The binder covers a surface made of a β-strand, the helices on either side of it and several nearby loops. This surface belongs to a bacterial NAD(P)-dependent oxidoreductase of the SDR family, and the sequence shown may be one domain of it.

Target sequence: MTDFTPKFDLAGKVVLVTGASRGIGRACALACAGSGADVIVGVRNKADGAELVAEIERIGRRALAVQMDATDLATVRKGVADGHAAFGRIDVLVNNVGLGPENLAENVTEEDFDLTVNVNLKGTFFTTQAVGKLMIAQKGGRIINISSQAGTVTLKGEAIYCMTKAAINHLTRCLAA

Starting design, an 82-residue minibinder: MLIEFVVISEAAIRKIAKKLNGGREPSDEQYGLVLKFLAFSEKAKGKSKEFDDEDDELLDELIEEIYEEDGETFEERFERVR

Here is the predicted structure of the unmutated complex.
């Protein structure tokens, strides 16, 4: 049931949601489509987006699944480019790809740390950069960064969260100049 | 500023959605509604906006905007989710 249409007419808007195959990313994509937006479904593997694309199409909007694997930035750049080529604009980026293995600080492995930094910080930064360049060219856009903090990784989660916020804010200032 | 940034924690999203759901644990659909509102909210308009789960006043302002844009009163929303 798509009850979200009357107050937010998003016709003509395009939303890129990363991490969209499940959870709050999937729900966000559906809510935007229900209000009239077309959606670029950013997923690690394209097949993981097929069900969501089909459901958005049943709502009557357009969707395209693109691969955006934060550990392979070439896929991120290509996914953003392909989504933009298909729809001609990206009005909103929802950065929902975030990992935070829930561990006490003393239990975080080096592998978990590296993965978290690569996905949450590096991935978010370069996804934001790729979309931001397009948004500058179209003279507008909004980027939403979702922290993946569960409230249990207090030292490391908070530090990475703060770094992500600072990096996104600084990148915005750099791109806006 | 050409690009607007919004930074929000999952805890803040949960808190907003929980308030909209009458204090009960929200569904994924309700989380999606919050994100949709953030994507297009006038309250988020500006250079950069941070939605911290400990800034209750800011979260309440966003919740008020959600009810105004959705065309429902708080009472109407409460009855619908019961």
């Amino acid at each position: 049931m798509t009850d979200f249409t009357p107050k937010f007419d998003l016709a003509g808007k395009v939303v890129l949601v990363t991490g969209a195959s499940r959870g709050i990313g999937r729900a966000c994509a559906l809510a935007c489509a229900g209000s009239g937006a077309d959606v670029i479904v950013g997923v690690r593997n394209k097949a993981d987006g097929a069900e969501l694309v089909a459901e958005i199409e049943r709502i009557g909007r357009r969707a395209l699944a693109v691969q955006m694997d934060a550990t392979d930035l070439a896929t991120v750049r290509k996914g953003v480019a392909d989504g933009h080529a298909a729809f001609g604009r990206i009005d909103v980026l929802v950065n929902n790809v975030g990992l935070g293995p829930e561990n006490l600080a003393e239990n975080v492995t080096e592998e978990d740390f590296d993965l978290t930094v690569n996905v949450n910080l590096k991935g978010t930064f370069f996804t934001t950069q790729a979309v931001g360049k397009l948004m500058i060219a179209q003279k507008g856009g909004r980027i939403i960064n979702i922290s993946s903090q569960a409230g249990t990784v207090t030292l490391k989660g908070e530090a990475i969260y703060c770094m992500t916020k600072a990096a996104i804010n600084h990148l915005t200032r750099c791109l806006a100049a | 500023m050409l690009i607007e940034f919004v930074v929000i924690s999952e805890a803040a999203i949960r808190k907003i959605a929980k308030k909209l759901n009458g204090g009960r644990e929200p569904s994924d659909e309700q989380y999606g509604l919050v994100l949709k509102f953030l994507a297009f909210s006038e309250k988020a308009k500006g250079k950069s906006k941070e939605f911290d789960d400990e800034d209750d006043e800011l979260l309440d302002e966003l919740i008020e905007e959600i009810y105004e844009e959705d065309g429902e009163t708080f009472e109407e929303r409460f009855e619908r989710v019961r």

The binder's first strand pairs with target Gly141 through Ser147, while its second helix lies across target residues including Ile24, Cys28 and Val92. All structures here are modelled, and all binding effects are predicted by scoring them, not measured. Each variant is built on and compared with the parent, the best design so far.

## Variant 1: positions 32 and 36

Gly32 to Asn with Lys36 to Arg greatly underperforms in silico. In the parent's second helix, Gly32 grazes target Ala27, Cys28 and Ala31, and Lys36 hydrogen-bonds to target Ser35. The variant cannot be placed reliably on the target. Crowding is plausible, but neither mutation can be singled out.

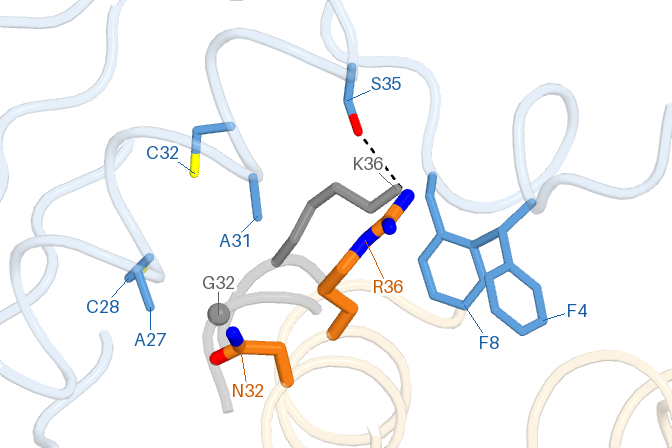
Gly32 to Asn and Lys36 to Arg near target Cys28, Ala31 and Ser35, with old side chains gray, new ones orange and target residues blue. Here and below, any dashes link polar atoms that lie close in one sampled model; a bond that most other predictions lack is treated as absent in the text.

## Variant 2: position 40

Phe40 to Lys outperforms the parent in silico and is carried forward. At the end of the second helix, the ring contacts target Phe8, Leu10, Lys13, Val15 and Val92. Lysine keeps Leu10 and reaches target Asp9, so a flexible, positive side chain may better suit this partly acidic loop.

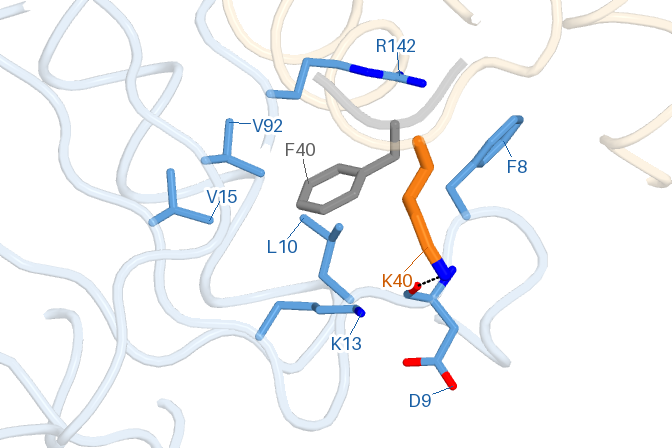
Phe40 to Lys beside target Phe8, Asp9 and Leu10.

## Variant 3: positions 4 and 77

Glu4 to Asp with Arg77 to Glu is superior by the score, and both mutations are kept. On the first strand, the shorter acid retains the backbone pairing and the salt bridge to target Arg142. Position 77, in the fourth helix, has no stable target contact either way. Binder Glu10 gains contact with target Ile24, but the credit cannot be divided.

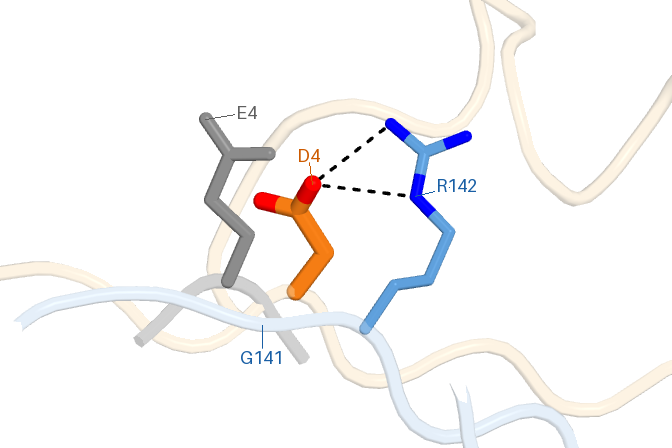
Glu4 to Asp beside target Gly141 and Arg142.

## Variant 4: positions 4 and 6

Combining Asp4 to Glu with Val6 to Ala gives a far inferior score. The strand's backbone hydrogen bonds and salt bridge survive, but alanine loses valine's packing against target Arg142 and Ile144. That loss may matter, although the reversal at position 4 could also contribute.

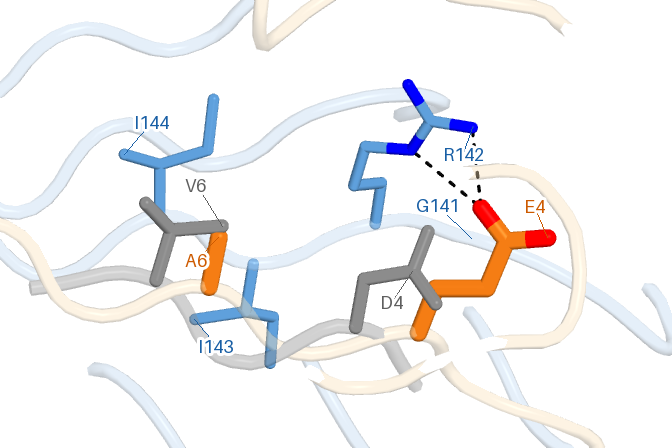
Asp4 to Glu and Val6 to Ala along target Gly141 through Ile144.

## Variant 5: positions 28 and 80

Asp28 to Phe with Arg80 to Ile underperforms heavily in silico. Aspartate in the second helix only brushes target Gly23 and Ile24, whereas phenylalanine presses against them. Position 80 makes no lasting contact in either form. The binder shifts, perhaps to accommodate the ring, though the mutations are not tested separately.

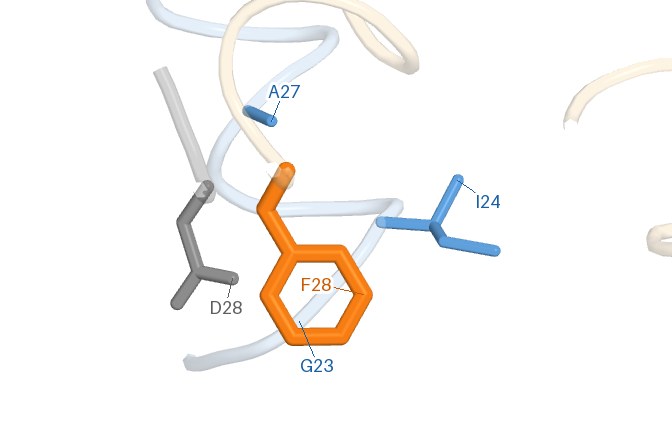
Asp28 to Phe near target Gly23, Ile24 and Ala27.

## Variant 6: position 76

By the score, Glu76 to His is far inferior. This fourth-helix position goes from no steady contact to touching target Thr152. The binder moves, separating its Ile3 from target Ile136 and its Phe5 from target Ile168. Phe5 finds other partners, but the new contacts apparently do not repay the disturbance.

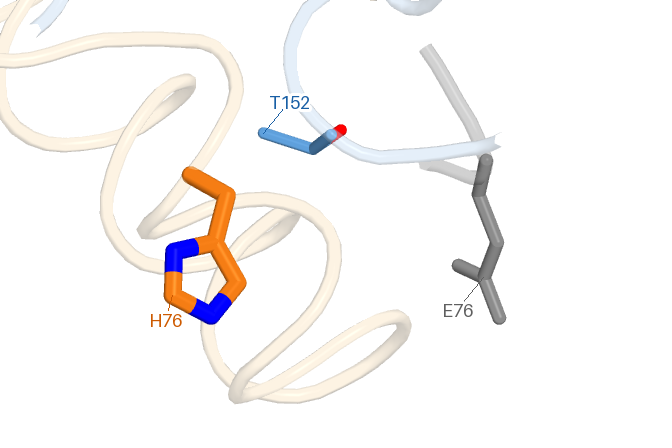
Glu76 to His near target Thr152, with the old binder laid onto the new pose.

## Variant 7: position 70

Asp70 to Asn underperforms in silico. Aspartate in the third helix has no regular target partner, and asparagine just grazes target Asp9. Elsewhere, binder Phe5 trades target Ile168 for Leu175. These contacts offer no clear explanation.

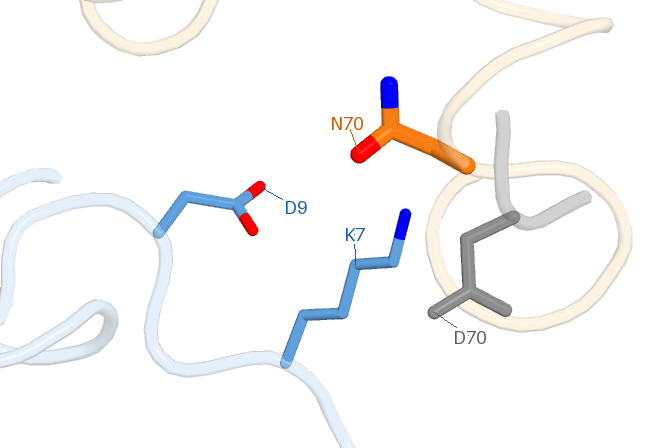
Asp70 to Asn near target Lys7 and Asp9.

## Variant 8: position 8

Ile8 to Glu underperforms in silico by a wide margin. Both residues make backbone hydrogen bonds with target Asn145 and Ser147, so lost pairing is not the explanation. Glutamate favors strands less than isoleucine does, and its charge may be costly to shield from water here.

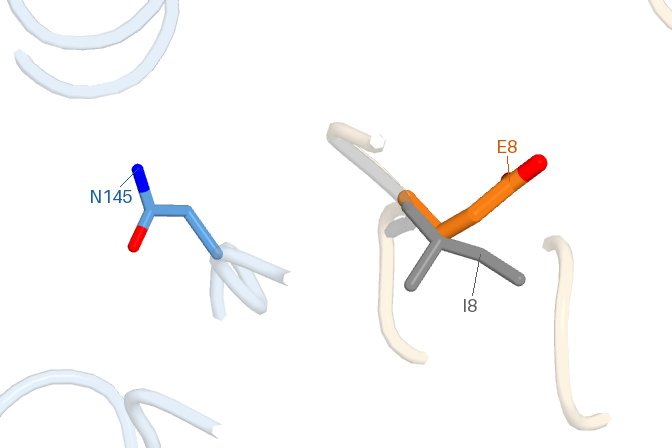
Ile8 to Glu beside target Asn145, with the old binder laid onto the new pose.

## Variant 9: position 39

Ala39 to Leu is inferior by the score. From the second helix, alanine rests on target Val92. Leucine adds target Leu10, Val15 and Ile144 while keeping the backbone hydrogen bond to target Arg142. Despite the hydrophobic match, the space may be too tight for it.

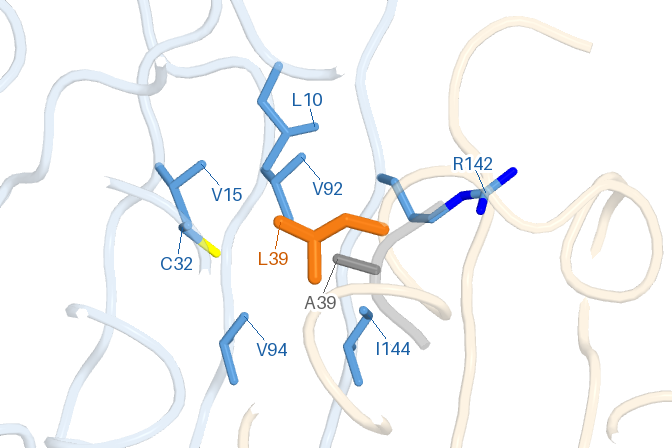
Ala39 to Leu among target Leu10, Val15, Val92 and Ile144.

## Variant 10: position 35

With Leu35 to Trp, the design greatly underperforms in silico. Leucine, in the second helix, sits against target Cys28 and Ile146. Tryptophan keeps Cys28 but exchanges Ile146 for target Ala31, Cys32 and Val94. The binder shifts and its Lys36 loses target Ala31 and Cys32, suggesting that the bulky ring displaces a neighbor.

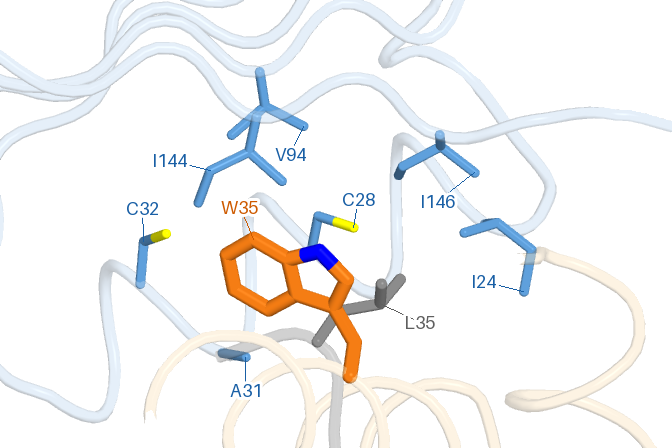
Leu35 to Trp among target Cys28, Ala31, Cys32, Val94 and Ile146.

## Variant 11: position 44

Ala44 to Leu is superior by the score and joins the parent. Both residues only skim target Arg142 from a binder loop, so the contacts do not explain the gain. An effect on the loop's own shape is possible.

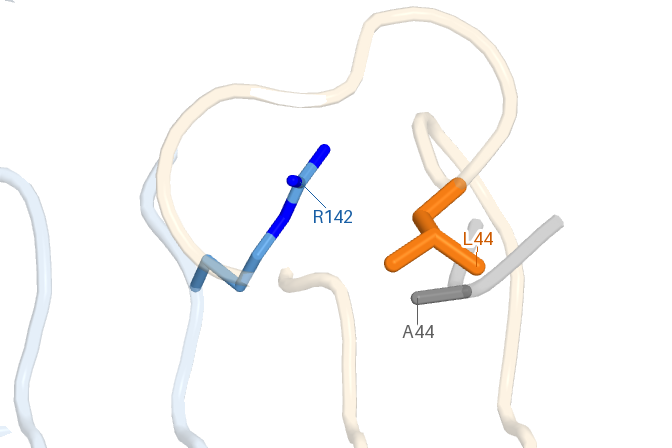
Ala44 to Leu near target Arg142, with the old binder laid onto the new pose.

## Variant 12: position 4

In silico, Asp4 to Tyr underperforms the parent. Tyrosine preserves the strand pairing and still lies against target Arg142, but cannot form the salt bridge that either acid makes. The missing charge is the likely cost.

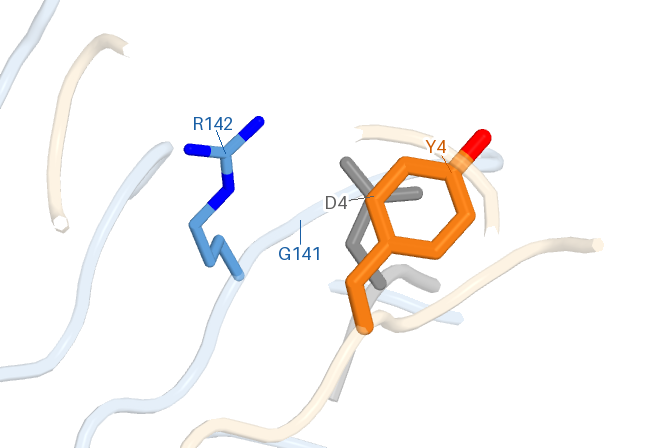
Asp4 to Tyr beside target Gly141 and Arg142.

## Variant 13: position 3

Ile3 to Gly yields a far inferior score. Isoleucine nestles against target Met135 and Ile143, while glycine has only a faint contact with target Gly141. Removing the side chain probably uncovers this hydrophobic patch and loosens the binder's first strand.

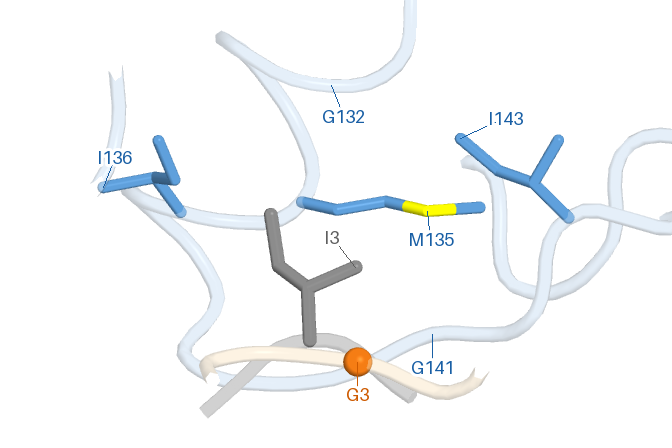
Ile3 to Gly near target Met135, Gly141 and Ile143.

## Variant 14: positions 1 and 5

Met1 to Tyr with Phe5 to Asn scores about level with the parent, which stays. In the strand, asparagine gives up the ring's contact with target Ile143, keeps Thr172 and hydrogen-bonds to Asn169. Tyrosine brings the previously unengaged binder terminus against target Ala176. Both mutations may be neutral, or their effects may cancel.

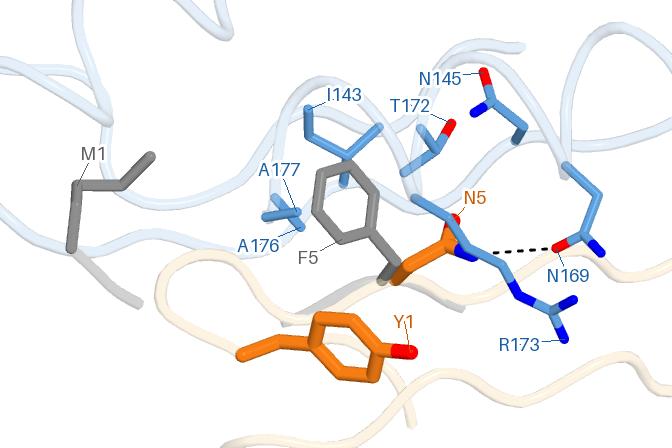
Met1 to Tyr and Phe5 to Asn near target Ile143, Asn169, Thr172 and Ala176.

## Variant 15: position 44

Leu44 to Tyr leaves the score essentially unchanged and is not kept. Like leucine, tyrosine hardly reaches target Arg142 from the loop, so its ring seems to add nothing at the interface.

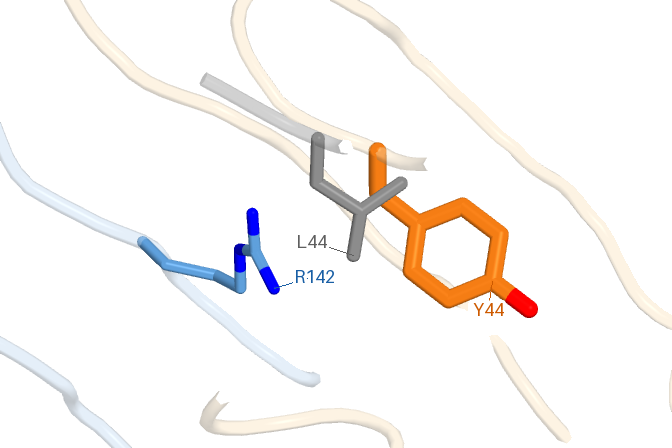
Leu44 to Tyr near target Arg142.

## Variant 16: positions 6 and 44

Val6 to Leu with Leu44 to Lys roughly matches the parent in silico and is not adopted. Leucine at position 6 maintains the packing against target Ile144 and also meets Arg142, which position 44 still only brushes. Binder Glu50 loses its salt bridge to target Lys165, so gains and losses may balance.

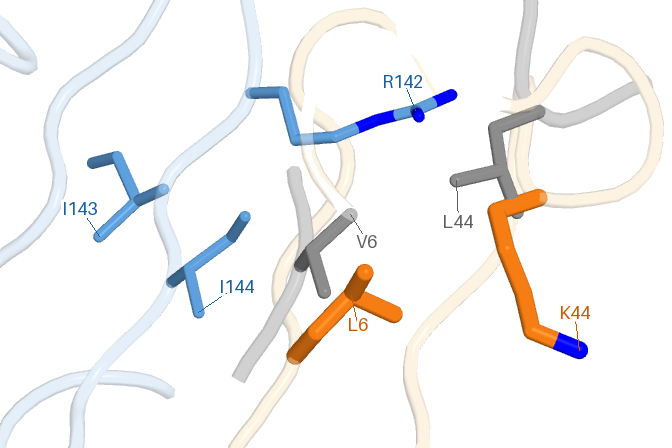
Val6 to Leu and Leu44 to Lys near target Arg142 and Ile144.

## Variant 17: position 13

Ile13 to Leu is comparable by the score, and the parent is retained. This first-helix side chain switches from target Ile146 to Ile24, apparently an even exchange of hydrophobic contacts.

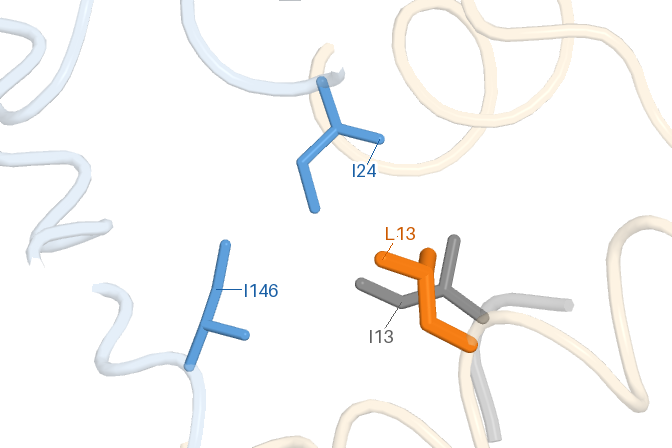
Ile13 to Leu near target Ile24 and Ile146.

## The resulting design

The best design is variant 11, which carries Glu4 to Asp, Phe40 to Lys, Ala44 to Leu and Arg77 to Glu. It far outperforms the start in silico, and its interface is predicted with confidence.

Final sequence: MLIDFVVISEAAIRKIAKKLNGGREPSDEQYGLVLKFLAKSEKLKGKSKEFDDEDDELLDELIEEIYEEDGETFEEEFERVR

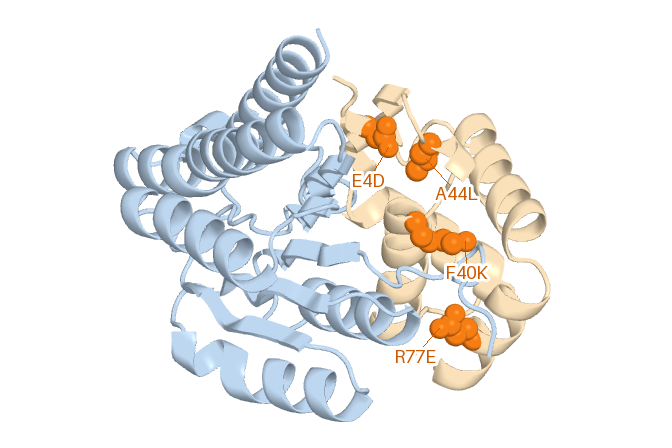
The final complex, with the target pale blue, the binder pale orange and side chains that differ from the start as orange spheres.

## What the target wants

The predictions favor a binder strand paired with target Gly141 through Ser147. It does best with a hydrophobic residue at position 3 for target Met135 and Ile143, an acid at 4 for Arg142, and probably valine or leucine at 6 for Ile144. At binder position 8, isoleucine is strongly preferred to glutamate.

Along the second helix, they favor leucine at 35 against target Cys28 and Ile146, a small residue at 39 against Val92, and lysine over phenylalanine at 40 beside Leu10. Binder Gly32 and Lys36 are safest left together. At loop position 44, leucine scores above alanine and tyrosine does about as well, despite little target contact.

The changes to avoid are stripping hydrophobic bulk from position 3, removing the charge at 4, and enlarging 35 or 39. Extra contacts alone are a poor guide to predicted affinity, especially when they come with a shift of the whole binder.